The target is a DUF4936 family protein from Crenobacter.

Target sequence: MISELLVQDSKASLYVYYRPPAPSAALAREVRALQTALAVQYGVRGQLLARRDAKGETWMEVYEGLADPRAFDTALAGALAEASLSARLGARHHEWFAPYPDSD

Starting nanobody binder, numbered sequentially along the chain: QVQLQESGGGLVQAGGSLRLTCALSERDLDNYNFGWFRQPPGKEREFVASLQTRDGRTHYTDSVKGRFTISRDNAENTLYLQMNSLKTEDTAVYYCAALRQNPYRISPNGLYWGQGTQVTVSS

Modelled complex:
């Protein structure tokens, strides 16, 4: 309910984090190539961040200031499927944020 | 395979202008969406601008809005980046990119790059 309101904000940012079961530089390059294609198609700059710990790696994709958050979220899901990335990245957790205060 | 070739880079003083040109080997501009990226010294390649072929929609990174304009010329089979009011932080190798349109999905496999052209903005 509250997260749905944030998704409707035209300035919302998307943070996607997950733990790839088999992290590698090659897999990271595939994610970044996908981000580049999305940038050409939608003008949205993506970033890929990572943290390592004793249990493995956590990756975070960052997409800030989205002009059309719902369209972008749909396009991202489709691009992951086309690149056969969904299973290789693992369960993805989406967090939406907007600038504070975003309505006044 | 479409091939892209950038030109128009060079040395320019801050406040000046340059127009970058990207020539495509295929005459099917309508089959692609286009982008310009840049790689500043010691940094990763970053998005600059994009052009949607179907409806002409453009997008710009915030740091270049109002100063840079992406456009295309179908008769010359070229993509342009007009860069005005250049700043020293605009110094980078500039790359054009073409993404083959797929009405059902977006794939990095449809993405093609030029070899880059150096832009140097002196103070």

All structures here are computed, so every effect on binding is a prediction rather than a measurement.

## Step 1

Could you estimate whether mutating the binder from Q to L at position 52 and N to A at 109 strengthens, weakens or preserves binding?

Prediction: Strengthens it, and this becomes the template. In CDR2, L52 gives up hydrogen bonds to target V40 and Q41 but still rests against Q41, while binder S50 gains a bond to V40's backbone. Nonpolar packing may suit this spot. Position 109 makes no lasting contact either way, though neither mutation is tested alone.

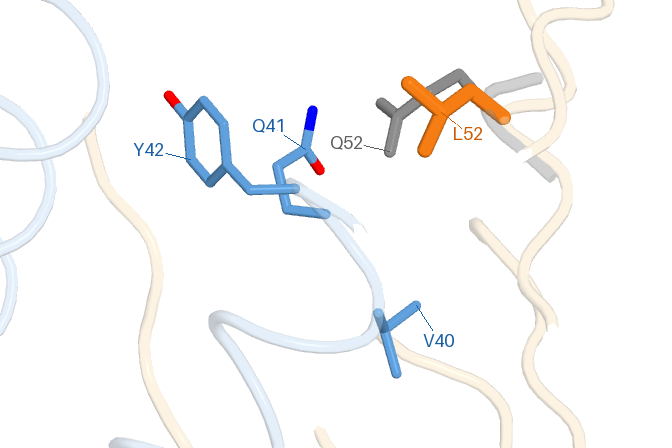
Q to L at 52 beside target V40, Q41 and Y42, with the old side chain gray, the new orange and target residues blue. Only one of the repeated predictions is pictured each time, with dashes for its possible hydrogen bonds; the description keeps to bonds found in a majority of the models.

## Step 2

Do S to L at position 50 and L to M at 99 make this a weaker binder?

Prediction: Yes, weaker, so the template stays. L50 reaches target A39 and G43, but lacks the hydroxyl to bond with V40's backbone. In CDR3, M99 keeps target A37 and loses V40. Binder F37 and F47 also lose target A39, suggesting that extra bulk disturbs the fit.

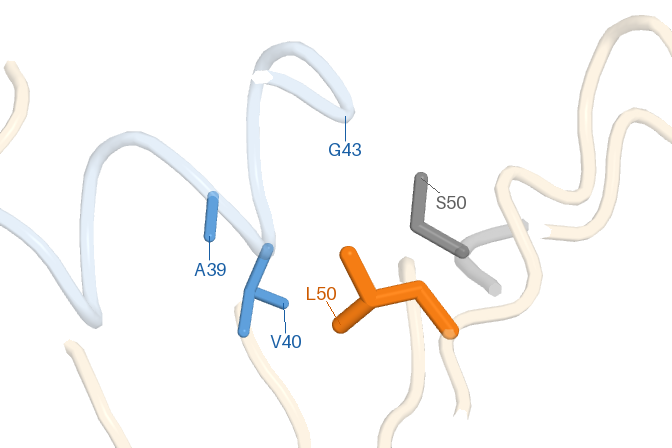
S to L at 50, with target A39, V40 and G43.

## Step 3

Should the variant with F to M at position 34 and I to V at 106 bind worse than the template?

Prediction: No, about the same, and neither is kept. Either residue at CDR1 position 34 only grazes target V40. V106, in CDR3, retains target A37, Q41 and Y42 and adds L38, so a smaller hydrophobic side chain seems sufficient.

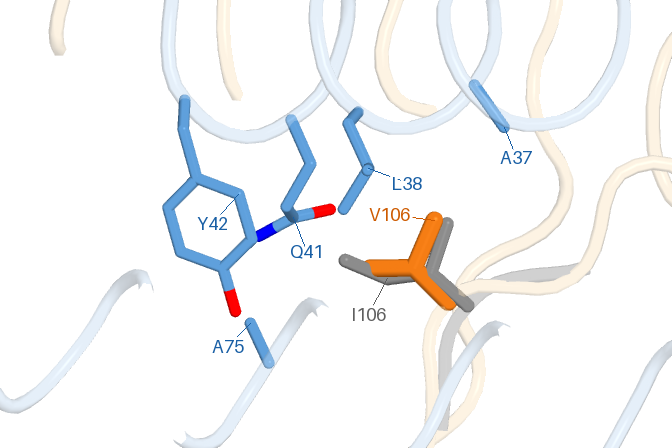
I to V at 106, with target A37, L38, Q41, Y42 and A75.

## Step 4

Which way do D to S at position 55 and I to V at 106 shift affinity?

Prediction: Sharply downward, with no reliable pose; the template stands. V106 is tolerated in step 3, so suspicion falls on the CDR2 mutation. Yet D55 has no lasting target contact, so the contacts offer no explanation.

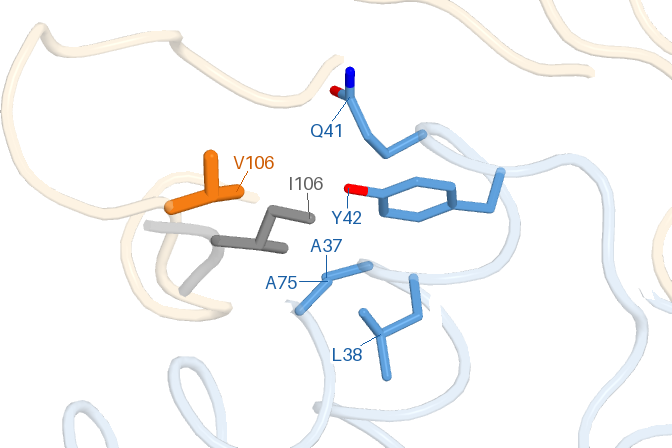
I to V at 106, overlaid on the template's pose near target A37, L38, Q41, Y42 and A75.

## Step 5

Do L to K at position 52 and L to R at 111 improve, impair or maintain binding?

Prediction: They likely impair it severely and are discarded. In the template, L52 lies against target Q41, and L111 against T36 and A37. The variant cannot be placed with confidence, but putting positive charges on this uncharged stretch of helix is plausibly costly.

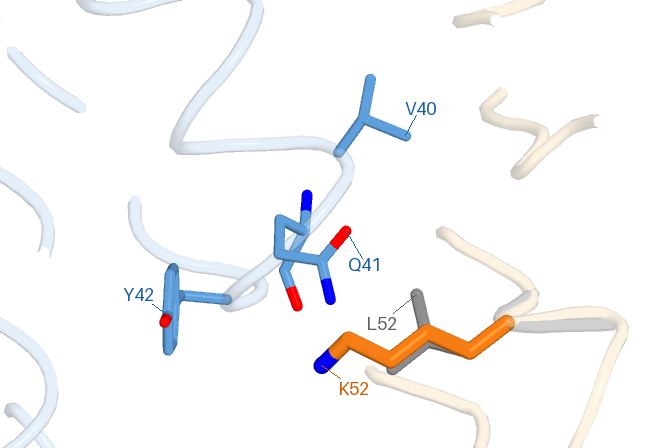
L to K at 52, overlaid on the template's pose near target V40, Q41 and Y42.

## Step 6

What is your estimate for binding with R to K at position 105 and S to F at 107?

Prediction: It strengthens, giving a new template. S107 only brushes the target, whereas F107 settles against target A33, L34 and A83, a hydrophobic patch suited to an aromatic ring. The backbones of binder I106 and F107 now hydrogen-bond to target E82, and binder H59 bonds to Q41's backbone. These gains may outweigh losing R105's salt bridge to E82, which K105 merely touches.

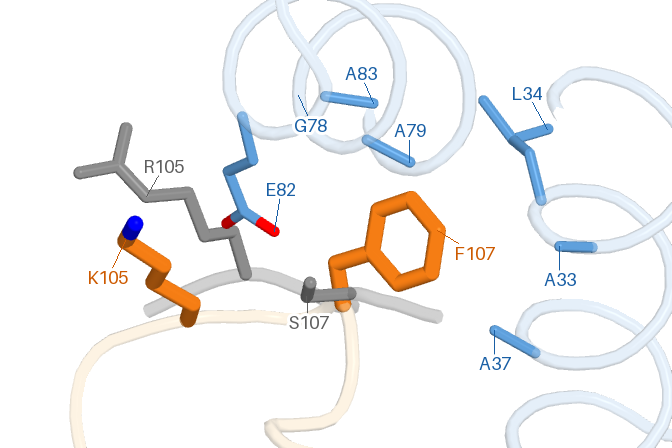
S to F at 107 and R to K at 105, with target A33, L34, A37, E82 and A83 among the residues drawn.

## Step 7

Might N to S at position 31 and D to S at 55 weaken the binder?

Prediction: Yes, greatly, leaving no dependable pose; both are dropped. Neither original residue steadily touches the target. Both variants carrying S55 fare badly, so D55 may support the shape of CDR2, though that is only an inference.

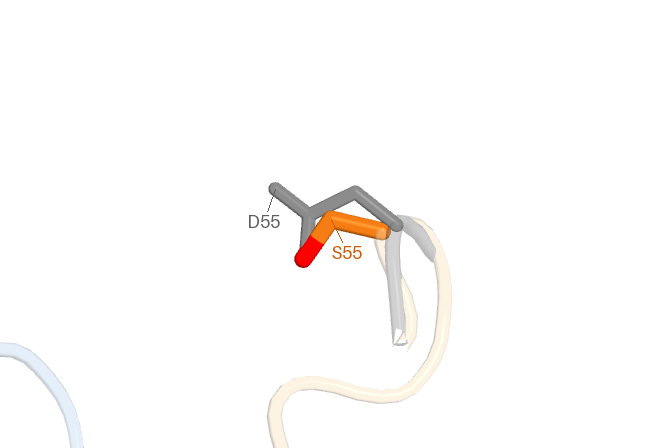
D to S at 55, overlaid on the template's pose, with no target residue close enough to draw.

## Step 8

Should we expect worse binding from K to N at position 105 and F to Y at 107?

Prediction: Yes, worse than the template, which remains. N105 still touches target E82, but Y107 leaves the A33, L34 and A83 patch, and both backbone bonds to E82 disappear. Tyrosine's hydroxyl may be hard to bury there, although N105 could contribute.

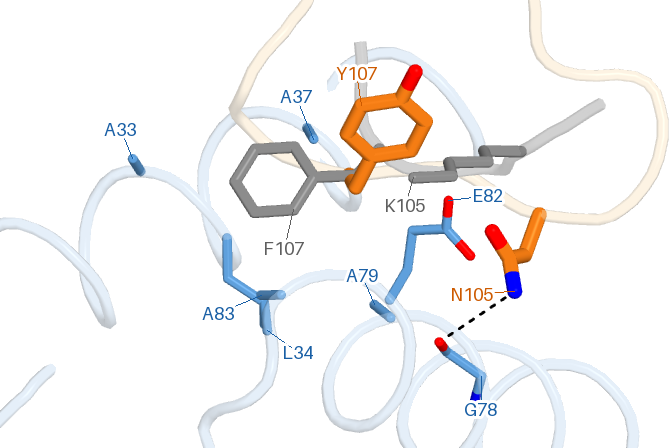
F to Y at 107 and K to N at 105, near target A33, L34, A37, E82 and A83.

## Step 9

In which direction do S to F at position 50 and H to M at 59 move affinity?

Prediction: Steeply downward, with no trustworthy pose, so neither is adopted. Binder S50 and H59 bond to the backbones of target V40 and Q41, and H59 also lies against Y42 and G43. The replacements are poorly equipped for such bonds, and F50 may crowd the helix end.

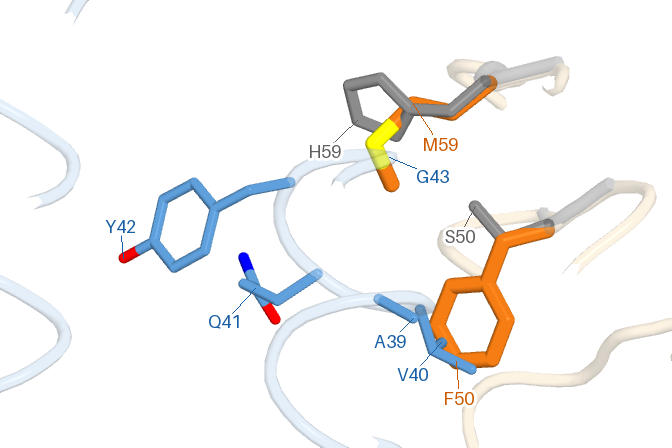
H to M at 59 and S to F at 50, overlaid on the template's pose near target A39 through G43.

## Step 10

Is binding improved, impaired or maintained by K to R at position 105 and I to V at 106?

Prediction: Likely maintained; the template is unchanged. R105 touches target E82 without regaining the salt bridge. V106 trades target A75 for Q41 and Y42 while keeping its backbone bond to E82. Since restoring R105 makes little apparent difference, F107 probably drives the gain in step 6.

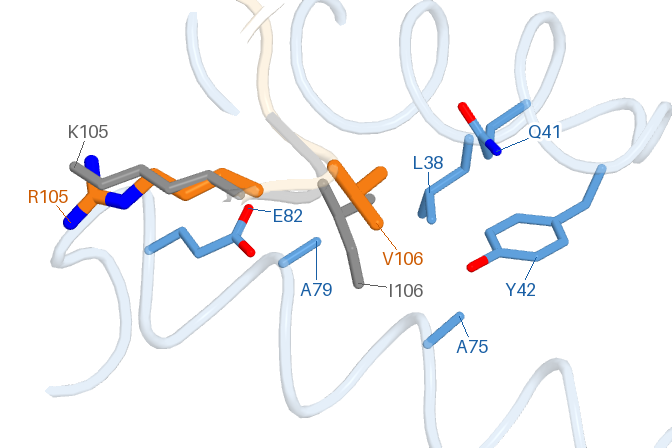
I to V at 106 and K to R at 105, with target L38, Q41, Y42, A75, A79 and E82.

## Step 11

Would L to N at position 52 and H to M at 59 strengthen, weaken or preserve binding?

Prediction: Weaken it greatly, and both are set aside. No convincing pose emerges. N52 puts a short polar group where leucine covers target V40 and Q41, and M59 removes the ring that bonds to Q41's backbone. Either could be responsible.

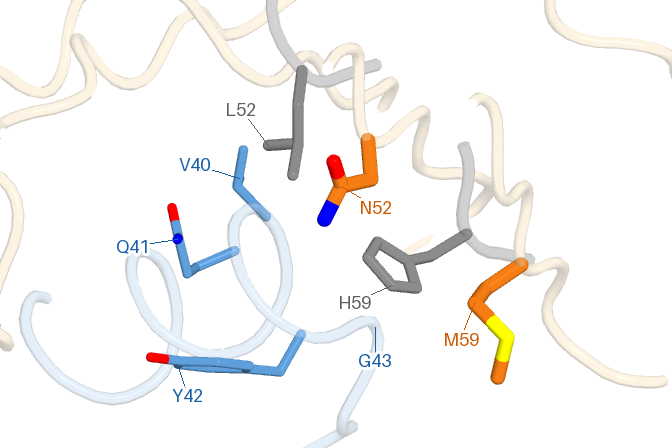
H to M at 59 and L to N at 52, with target V40 through G43.

## Step 12

Is the binder weaker with S to G at position 50 and L to F at 52?

Prediction: Yes, much weaker, with an uncertain pose; the template holds. Glycine removes the hydroxyl that bonds to target V40, and phenylalanine may be too bulky for leucine's place against V40 and Q41.

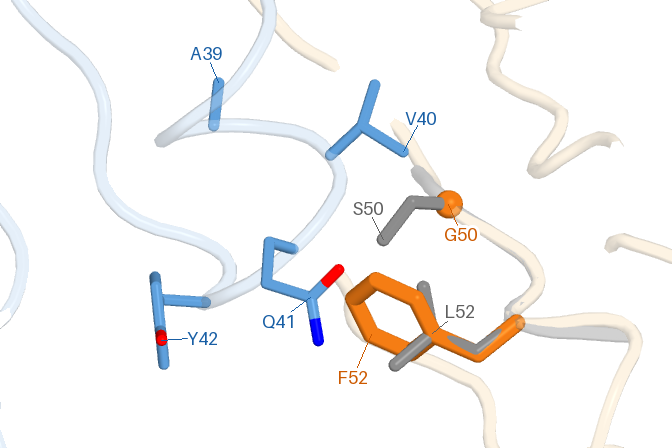
L to F at 52 and S to G at 50, overlaid on the template's pose near target A39 through Y42.

## Step 13

Should N to Y at position 33 with L to F at 52 bind worse than the template?

Prediction: Yes, far worse, so neither carries forward. Binder N33 only skims target V40 and Q41, where L52 already sits. Two aromatic rings might overcrowd this spot, but without a reliable pose that remains conjecture.

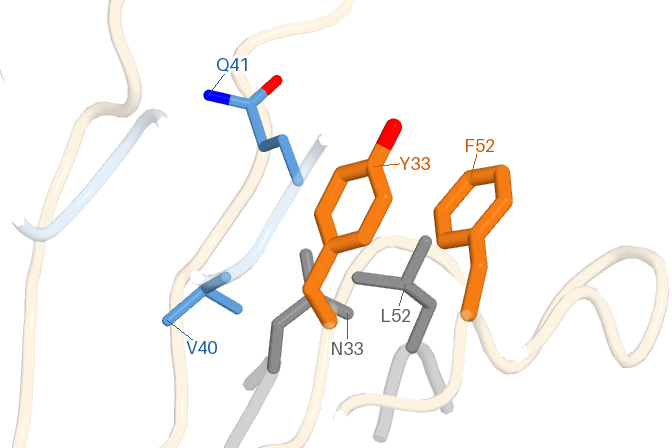
N to Y at 33 and L to F at 52, with target V40 and Q41.

## Step 14

How does affinity shift with I to V at position 106 and F to S at 107?

Prediction: Far downward; the template stays. S107 loses target A33, L34 and A83, V106 moves onto A37, L38 and Q41, and both backbone bonds to E82 vanish. A new salt bridge from binder K105 to E82 does not compensate. Because V106 is tolerated in step 10, the missing ring is the likely cause.

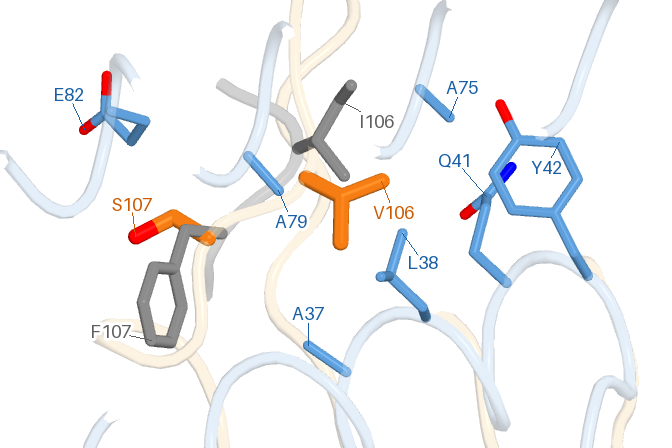
I to V at 106 and F to S at 107, near target A37, L38, Q41, Y42 and E82.

## Step 15

Will F to D at position 34 and G to V at 35 improve, impair or maintain binding?

Prediction: Likely impair it badly, leaving no credible pose; both are discarded. The original residues hardly reach target V40, so contacts explain little. Position 34 usually faces a nanobody's core, which could accept methionine, as in step 3, but hardly a charge. V35 may add crowding.

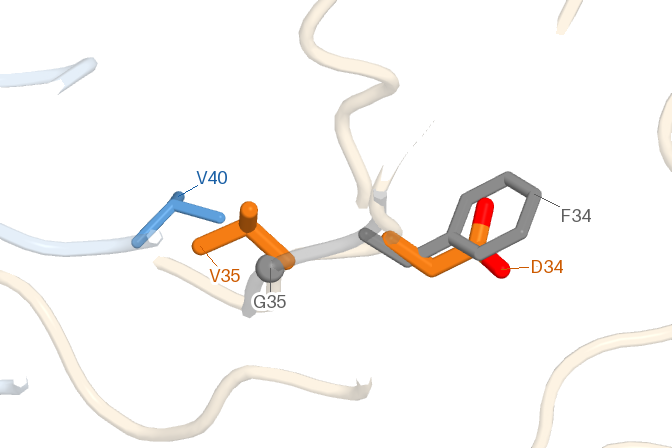
G to V at 35 and F to D at 34, overlaid on the template's pose near target V40.

## Step 16

By your estimate, do H to N at position 59 and P to Y at 108 strengthen, weaken or preserve binding?

Prediction: Weaken it, so the template remains. N59 keeps target G43 but loses Y42 and the bond to Q41's backbone, perhaps for lack of reach. Y108 touches target A83 instead of A37, and losing proline may loosen CDR3.

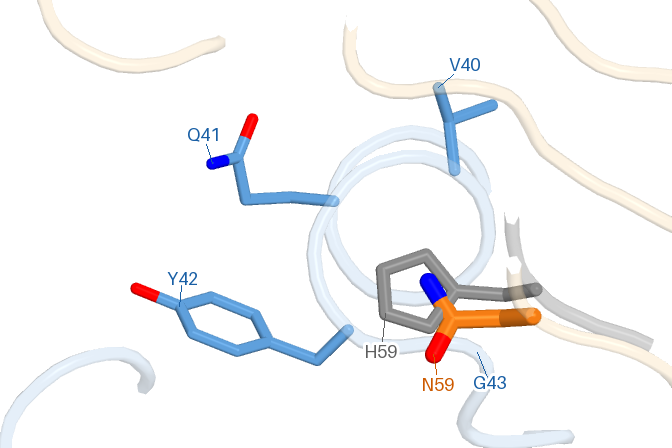
H to N at 59, with target V40 through G43.

## What the predictions favor

The best design comes from step 6 and carries L52, K105, F107 and A109. It is predicted to bind far better than the start, with moderate confidence in its interface.

Final sequence: QVQLQESGGGLVQAGGSLRLTCALSERDLDNYNFGWFRQPPGKEREFVASLLTRDGRTHYTDSVKGRFTISRDNAENTLYLQMNSLKTEDTAVYYCAALRQNPYKIFPAGLYWGQGTQVTVSS

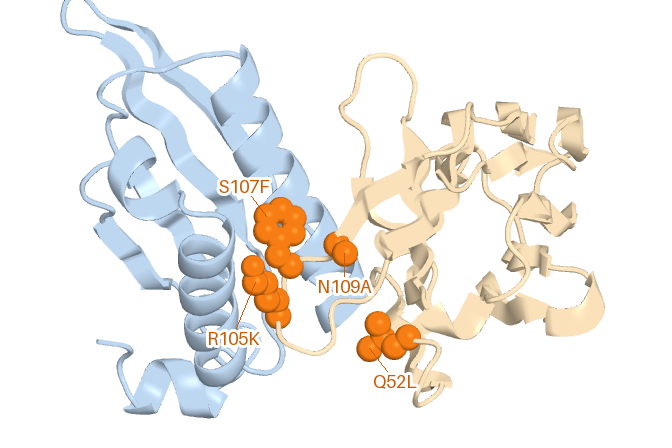
The final complex, target pale blue and binder pale orange, with mutated side chains as orange spheres.

The predictions favor hydrophobic cover for the target's helices. The best-supported choice is binder F107 against target A33, L34 and A83, accompanied by CDR3 backbone bonds to E82. Binder F37, F47, L99, L111 and W113 cover the stretch from target T36 to V40. At the helix end, the favored set is small, polar S50 and aromatic H59 bonding to the target backbone, with L52 against V40 and Q41.

Position 105 appears to accept K or R, and 106 accepts I or V. Since all mutations come in pairs, the cautions are tentative: avoid polar groups at 107, replacing S50, H59 or D55, bulky rings or short polar groups at 52, and charges at 34, 52 or 111.